Side-chain swaps in a minibinder against a DUF4864 protein

The binder covered a mixed surface of helix, strand and loop on a DUF4864 domain-containing protein from Hyphomicrobiales, with aromatic side chains lying among polar and charged ones. All structures and effects on binding here were computed, and should be read as reasonable guesses, not measurements.

Target sequence: MITPQLRRFCLSALLFVAVASPGFAAEGTINQQIDQLLGDHTKYQAVTTKLQQAVVAHDAASVAELVAYPIRVKVNGKEIMLKSARAFVKYYDAIMTPKTTKAIVDQEYDRLFVNYQGIMFGSGQVWISGICHDNACKNFEAKITSIQDDAE

Starting binder, 72 residues: SEAAQVAALRELMRDYAREHPELVRRAVRDPRSPLAEREIQDDLSERWAALGGSVLVSLYFDLGFMAEAADQ

Computed backbone of the complex, before any changes:
């Protein structure tokens, strides 16, 4: 019985391609994108994992260790500059709003947006960027450089 | 060849910017809120994959070039 068509097997092969999101298939993996644009993806992946685990655990100190200081954040609608992890922990609940924590916890690693600035969670609630330790940026730390409850 | 792919990708970016000039202008105006940039890169990546392209769109993405094209 011939029939069919051709049909579903050819389309199934196309579905295998489509299982990798179109941008994912065209751009390579997230790790490849990070390596090409930013550098050593293992640093970014480690910070992503630690951040998500710390937010789930409500571990403010662990989140604070991942932040690059100084950092500008909104506390109750006002922007303030935090200069230390101790200050970050003090304001943790005001910084880490429900929208921001949801954006962190729900973010799938392979669906992160990557550009020259870093990697982005959600619609911009958190950015992790490379902090260079030399002019050539051969040595860098991946740190949280932006936390904001932007609605977009 | 990689050079041929890069040239073709730049033509795609030019064509896209002429089709969607307001989106490109929005991406230029607000680099801290990259939703417009993400939309452009996702669209380009889909079109580029459909053309059989393999070089990374994100690596050769040039918003300044696209902004110039959007004004033509």

At the start, the binder's third helix lay against target Phe113, and its Pro34 also reached target Met120 and Trp127. Each trial was made on the best design so far, called the parent, and compared with it.

1. According to the prediction, S45M made the binder worse at holding the target. Binder Ser45, in the third helix, had no lasting contact, and the methionine variant could not be placed reliably. The longer side chain may have been hard to accommodate near target Glu27. The swap was dropped.

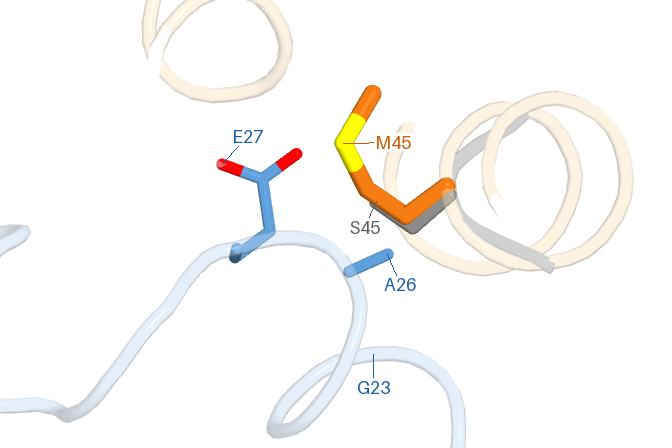
S45M laid onto the parent's pose near target Gly23, Ala26 and Glu27, with the old side chain gray, the new one orange and target residues blue. In every panel, a dashed line is a polar contact in that particular model; a bond that most other predictions lack is treated as absent in the text.

2. L56R likely gave a poorer binder than the parent. Binder Leu56, in the loop after the third helix, had grazed target Gln32, Gln33 and Gln36, while arginine left the binding arrangement uncertain. A long, charged side chain perhaps suited this patch less than a nonpolar one. Leucine stayed.

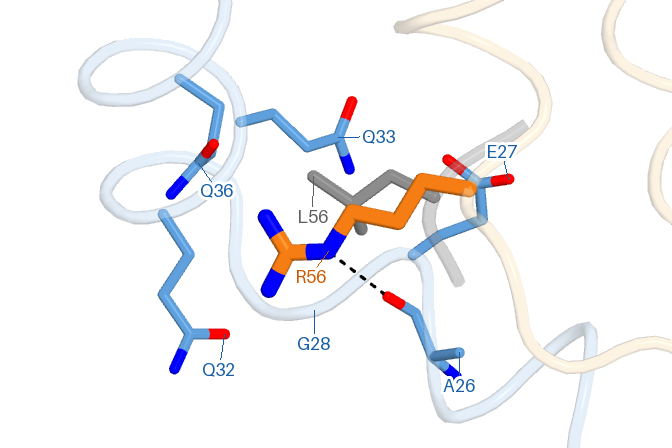
L56R with target Glu27, Gln32, Gln33 and Gln36.

3. With M13Q in place, the target was predicted to be engaged less well than by the parent. Binder Met13, in the first helix, had no persistent contact with the target, yet the variant had no dependable pose. The contacts did not explain this, and the swap was set aside.

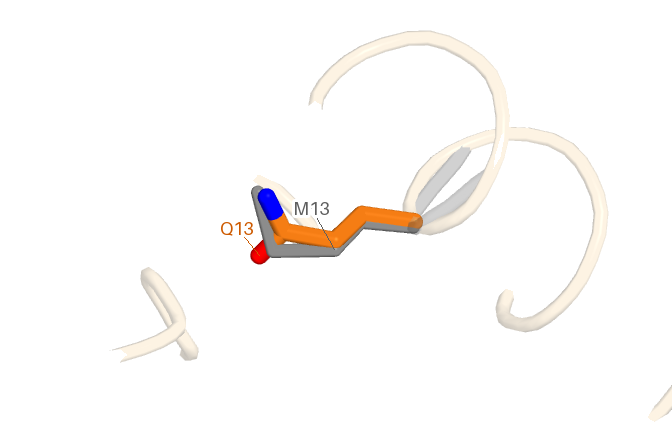
M13Q laid onto the parent's pose, with no target residue close enough to draw.

4. The E37V variant's engagement with the target likely faded. Binder Glu37, in the third helix, had rested against target Phe113 and hydrogen-bonded to Asn115. With valine, the model settled on no clear arrangement. A short, nonpolar side chain cannot make that bond, a plausible reason for the loss. Glutamate was retained.

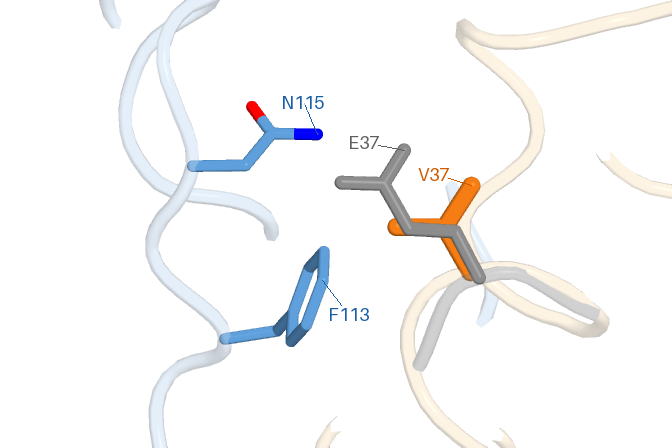
E37V laid onto the parent's pose beside target Phe113 and Asn115.

5. The prediction had P34G making the binder better at holding the target. Binder Pro34, at the start of the third helix, had sat against target Phe113, Met120 and Trp127, which glycine only brushed. However, binder Arg32 gained a salt bridge to target Glu79 and contact with Gln148. Removing the rigid ring may have let the adjoining loop settle more favorably. This variant became the parent.

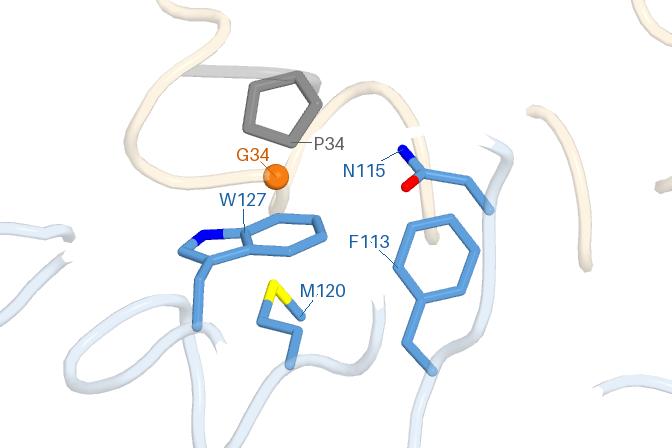
P34G with target Phe113, Asn115, Met120 and Trp127.

6. R32K, L35F, S45G and A50G together likely gave a far poorer binder than the parent, with no trustworthy pose. In the parent, binder Arg32 had paired with target Glu79 and hydrogen-bonded to Trp127 and Gln148. Binder Leu35 had leaned on target Ser123 and Glu152, Ser45 had bonded to target Glu27, and Ala50 had no regular partner. Lost bonds or two helix-loosening glycines could have been responsible, but no swap could be singled out. None was kept.

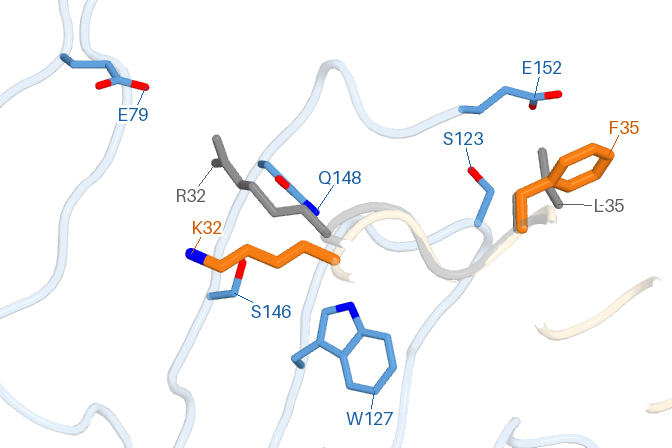
R32K and L35F with target Glu79, Ser123, Trp127, Gln148 and Glu152.

7. With V55A in place, modelled engagement was far worse than the parent's. Binder Val55, a loop residue, had only skimmed target Ala26, yet the alanine variant could not be positioned with confidence. So light a contact did not account for the loss, though valine may have helped shape the loop. It stayed.

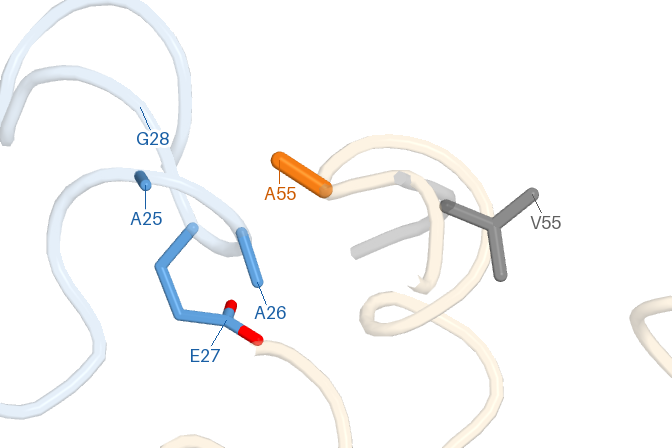
V55A laid onto the parent's pose near target Ala25, Ala26, Glu27 and Gly28.

8. The L59K variant's engagement likely intensified. In the same loop, binder Leu59 had made glancing contact with target Gln36 and Leu37, whereas lysine formed a backbone hydrogen bond with target Tyr116. Binder Glu37 also gained packing against target Asn115, while Leu56 lost its packing against target Gln36. A polar residue seemed to suit this edge, and the variant became the parent.

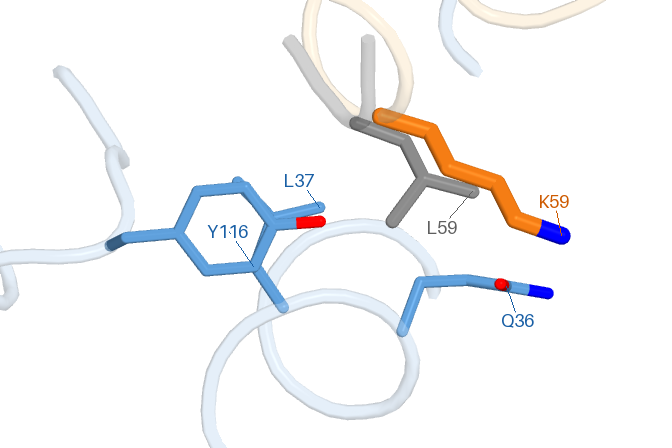
L59K with target Gln36, Leu37 and Tyr116.

9. According to the prediction, D30N improved the binder's hold on the target. Binder Asp30, in the loop before the third helix, had no consistent contact, while asparagine lightly touched target Glu152. Removing a negative charge near that glutamate probably eased repulsion with little change in size. The swap was carried forward.

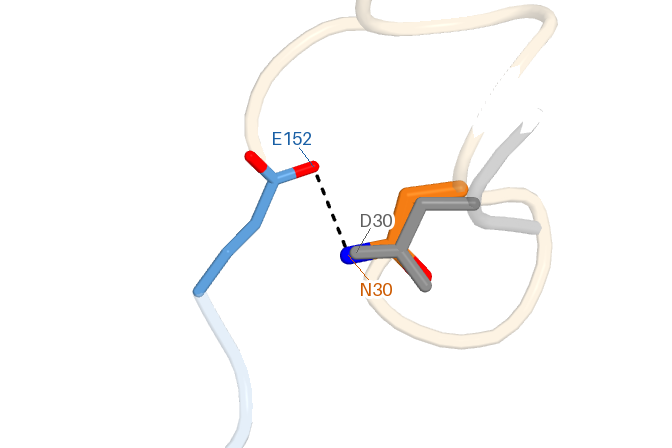
D30N beside target Glu152.

10. M13Q, now in the updated binder, was likely on par with the parent. Neither residue kept contact with the target, although binder Arg32 gained packing against target Gln148. The contrast with trial 3 suggested that the swap's effect depended on the rest of the sequence. The parent was unchanged.

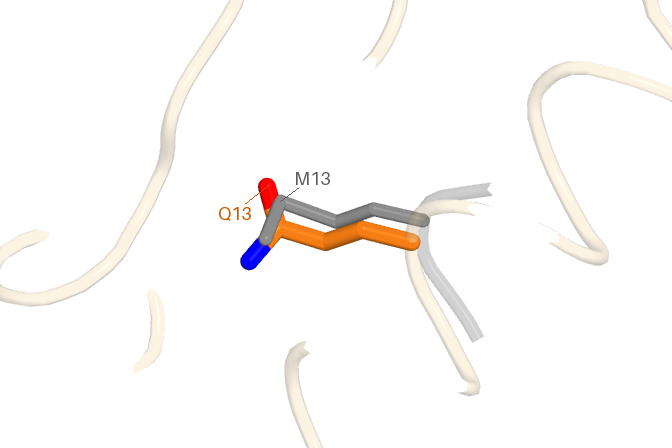
M13Q, with no target residue near enough to be shown.

11. With R26A, R38F, E46K and L56P in place, the target was predicted to be engaged far worse, and no reliable complex emerged. Binder Arg38, in the third helix, had hydrogen-bonded to the backbone of target Arg111 and lain against Phe113. Binder Leu56 had contacted target Glu27 and Gln36, Arg26 had grazed target Glu152, and Glu46 had no stable partner. Phenylalanine cannot replace arginine's bond and proline restricts a loop, but these effects were not separated. All were discarded.

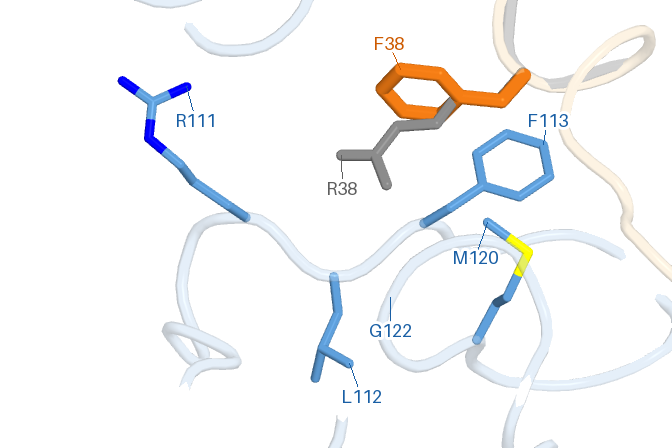
R38F laid onto the parent's pose near target Arg111, Leu112, Phe113 and Met120.

12. The E37Y variant's engagement likely faded sharply. Tyrosine still lay against target Phe113 and Asn115 but lacked glutamate's hydrogen bond to Asn115. Binder Pro31 also lost its backbone bond to target Gln117, Arg32 a bond to target Gln148, and Ser58 its contact with target Leu37. Together with E37V, this suggested that the position needed the hydrogen bond as well as packing. Glutamate stayed.

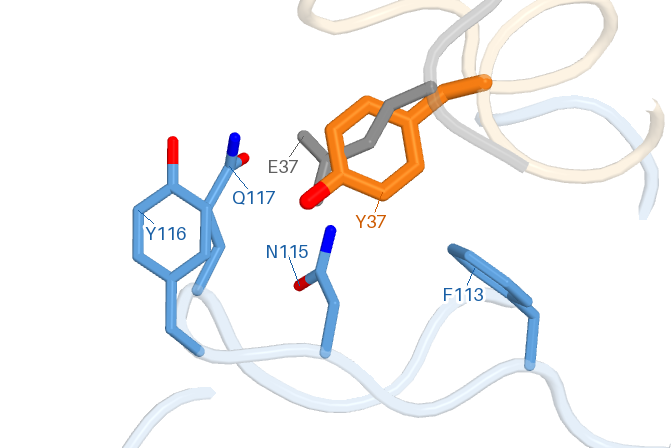
E37Y with target Phe113, Asn115, Tyr116 and Gln117.

13. By the prediction, S33E left the binder worse at holding the target. Binder Ser33, in the loop before the third helix, had bonded to the backbone of target Ser123 and nestled against Glu152. Glutamate did neither and contacted target Ala151 instead. It was probably too long for the bond and poorly matched to the acidic Asp150 and Glu152 nearby. The swap was dropped.

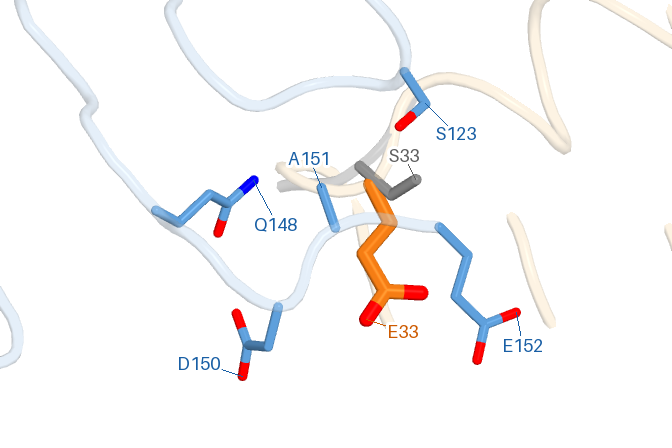
S33E with target Ser123, Asp150, Ala151 and Glu152.

14. M13Q, E22D, D42E and F61L together likely gave a better binder than the parent. None of these positions held a contact with the target before or after. Elsewhere, binder Arg32 gained packing against target Gln148, and binder Gln41 a hydrogen bond to target Glu27. The benefit was presumably indirect and could not be assigned to one swap, although M13Q alone had been neutral in this parent. All four were carried forward.

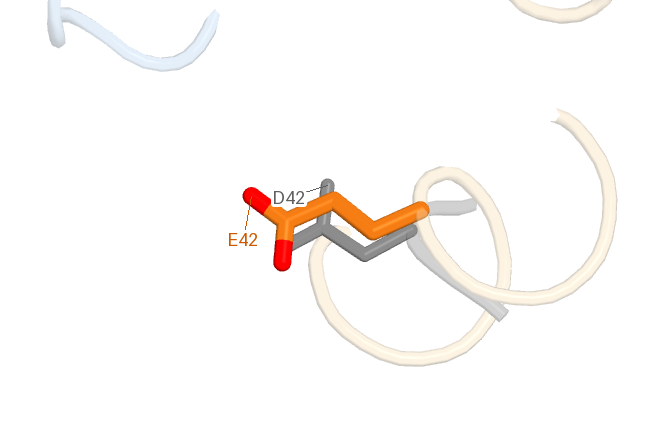
D42E, with no target residue within drawing range.

15. With P31A in place, predicted engagement was far worse than the parent's. Binder Pro31 had brushed target Gln117 and Trp127, while alanine brushed Trp127 and Ser146. The binder shifted on the target: its Ser33 lost contact with target Ala151, Gln41 lost its bond to target Glu27, and Ser45 no longer rested against that glutamate. Proline's stiffness may have mattered more than its own contacts. It was retained.

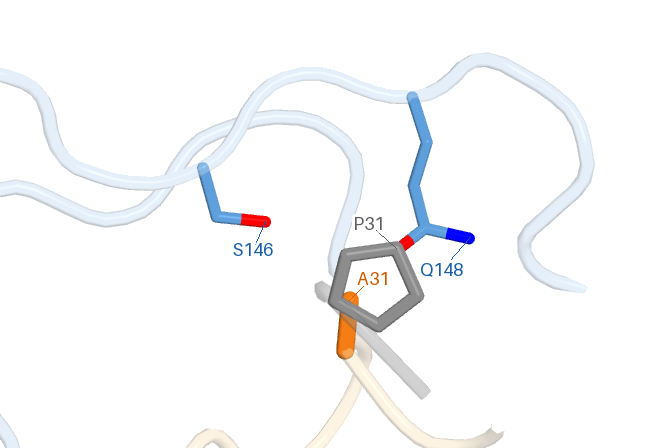
P31A with the parent laid onto the new pose, near target Ser146 and Gln148.

16. The R32Y, S33P, R38K and S58L variant's engagement likely fell steeply, and its placement was uncertain. Each replaced residue had made hydrogen bonds: binder Arg32 with target Trp127 and Gln148, Ser33 with target Ser123, Arg38 with target Arg111 despite their like charges, and Ser58 with target Glu27. Disturbing so much of this network plausibly unseated the binder, though the individual shares were unknown. The parent stood.

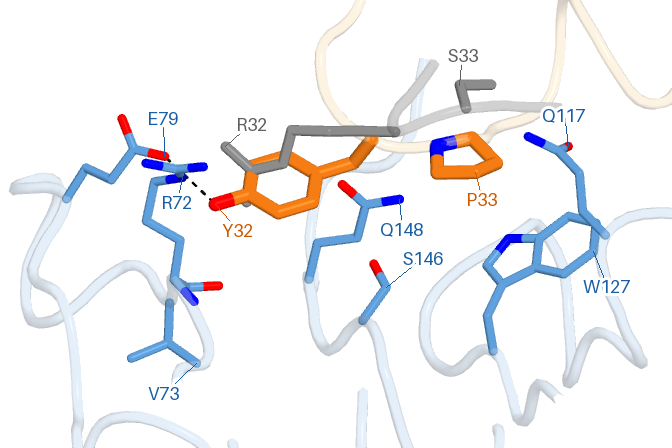
S33P and R32Y with target Glu79, Gln117, Trp127 and Gln148.

17. According to the prediction, L56F made the binder no better or worse at holding the target. Binder Leu56 had lain against target Glu27 and Gln36, and the ring extended this contact to Gln32 and Gln33. The site apparently had room for a larger nonpolar group but did not reward it. Leucine stayed.

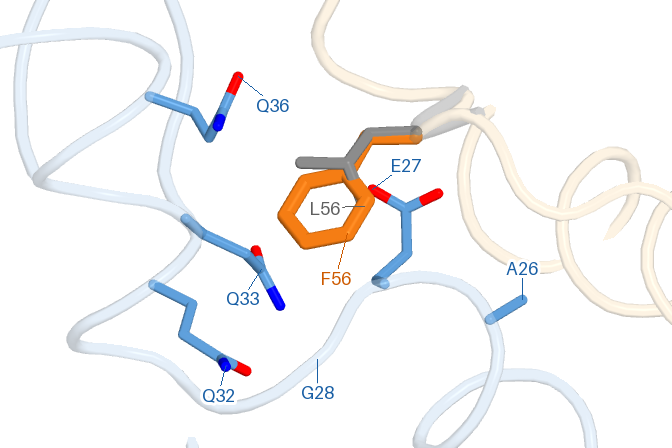
L56F with target Glu27, Gln32, Gln33 and Gln36.

18. N30L, P31Y, R38T and Q41N together likely gave a far poorer binder than the parent, and no convincing pose was found. Binder Asn30 had bonded to the backbone of target Ala151, and Pro31 had skimmed target Gln117 and Trp127. Binder Arg38 and Gln41 had both contacted target Phe113 while bonding to target Arg111 and Glu27, respectively. Shorter side chains may have missed those partners, but the loop swaps could equally have contributed. None was adopted.

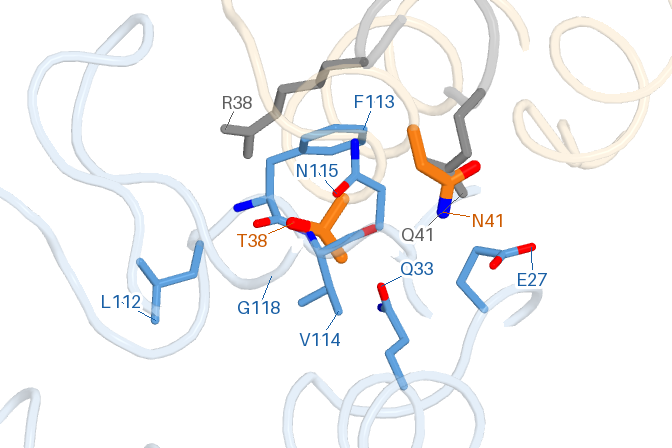
R38T and Q41N laid onto the parent's pose near target Glu27, Leu112, Phe113 and Asn115.

The best design came from trial 14 and carried M13Q, E22D, D30N, P34G, D42E, L59K and F61L. It was predicted to bind far better than the starting design, with a confidently modelled interface.

Final binder: SEAAQVAALRELQRDYAREHPDLVRRAVRNPRSGLAEREIQEDLSERWAALGGSVLVSKYLDLGFMAEAADQ

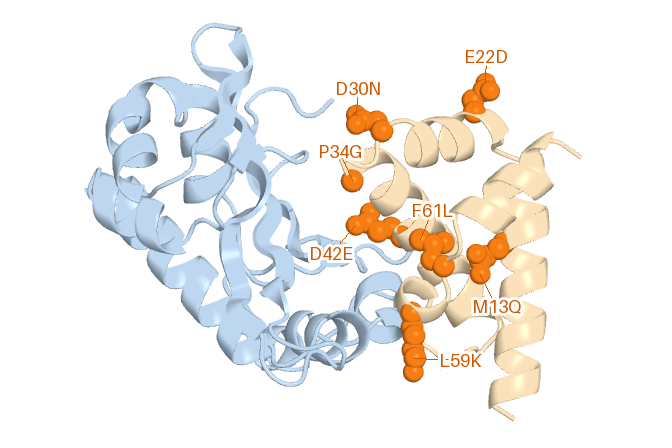
The whole final complex, with the target pale blue, the binder pale orange and side chains that differ from the start as orange spheres.

The predictions favored a binder that surrounded target Phe113 with long polar side chains able both to pack and to hydrogen-bond: Glu37 to target Asn115, Arg38 to the backbone of target Arg111, and Gln41 to target Glu27. In the preceding loop, they favored neutral Asn30 and small Ser33 near the target's acidic end, with Arg32 reaching target Trp127 and Gln148. Rigid Pro31 and flexible Gly34 completed that stretch, and Leu35 lay against target Ser123 and Glu152. On the other side, binder Ser45, Ser58 and the backbone of Val57 bonded to target Glu27, position 56 took leucine or phenylalanine, and Lys59 bonded to target Gln36 and Tyr116. Support for Arg32, Leu35, Arg38, Gln41 and Ser58 came only from contacts and combined swaps.

The predictions disfavored acidic residues facing target Glu152, valine or tyrosine at binder position 37, methionine at 45, arginine at 56, and trimming Pro31 or Val55 to alanine, even though those two hardly touched the target.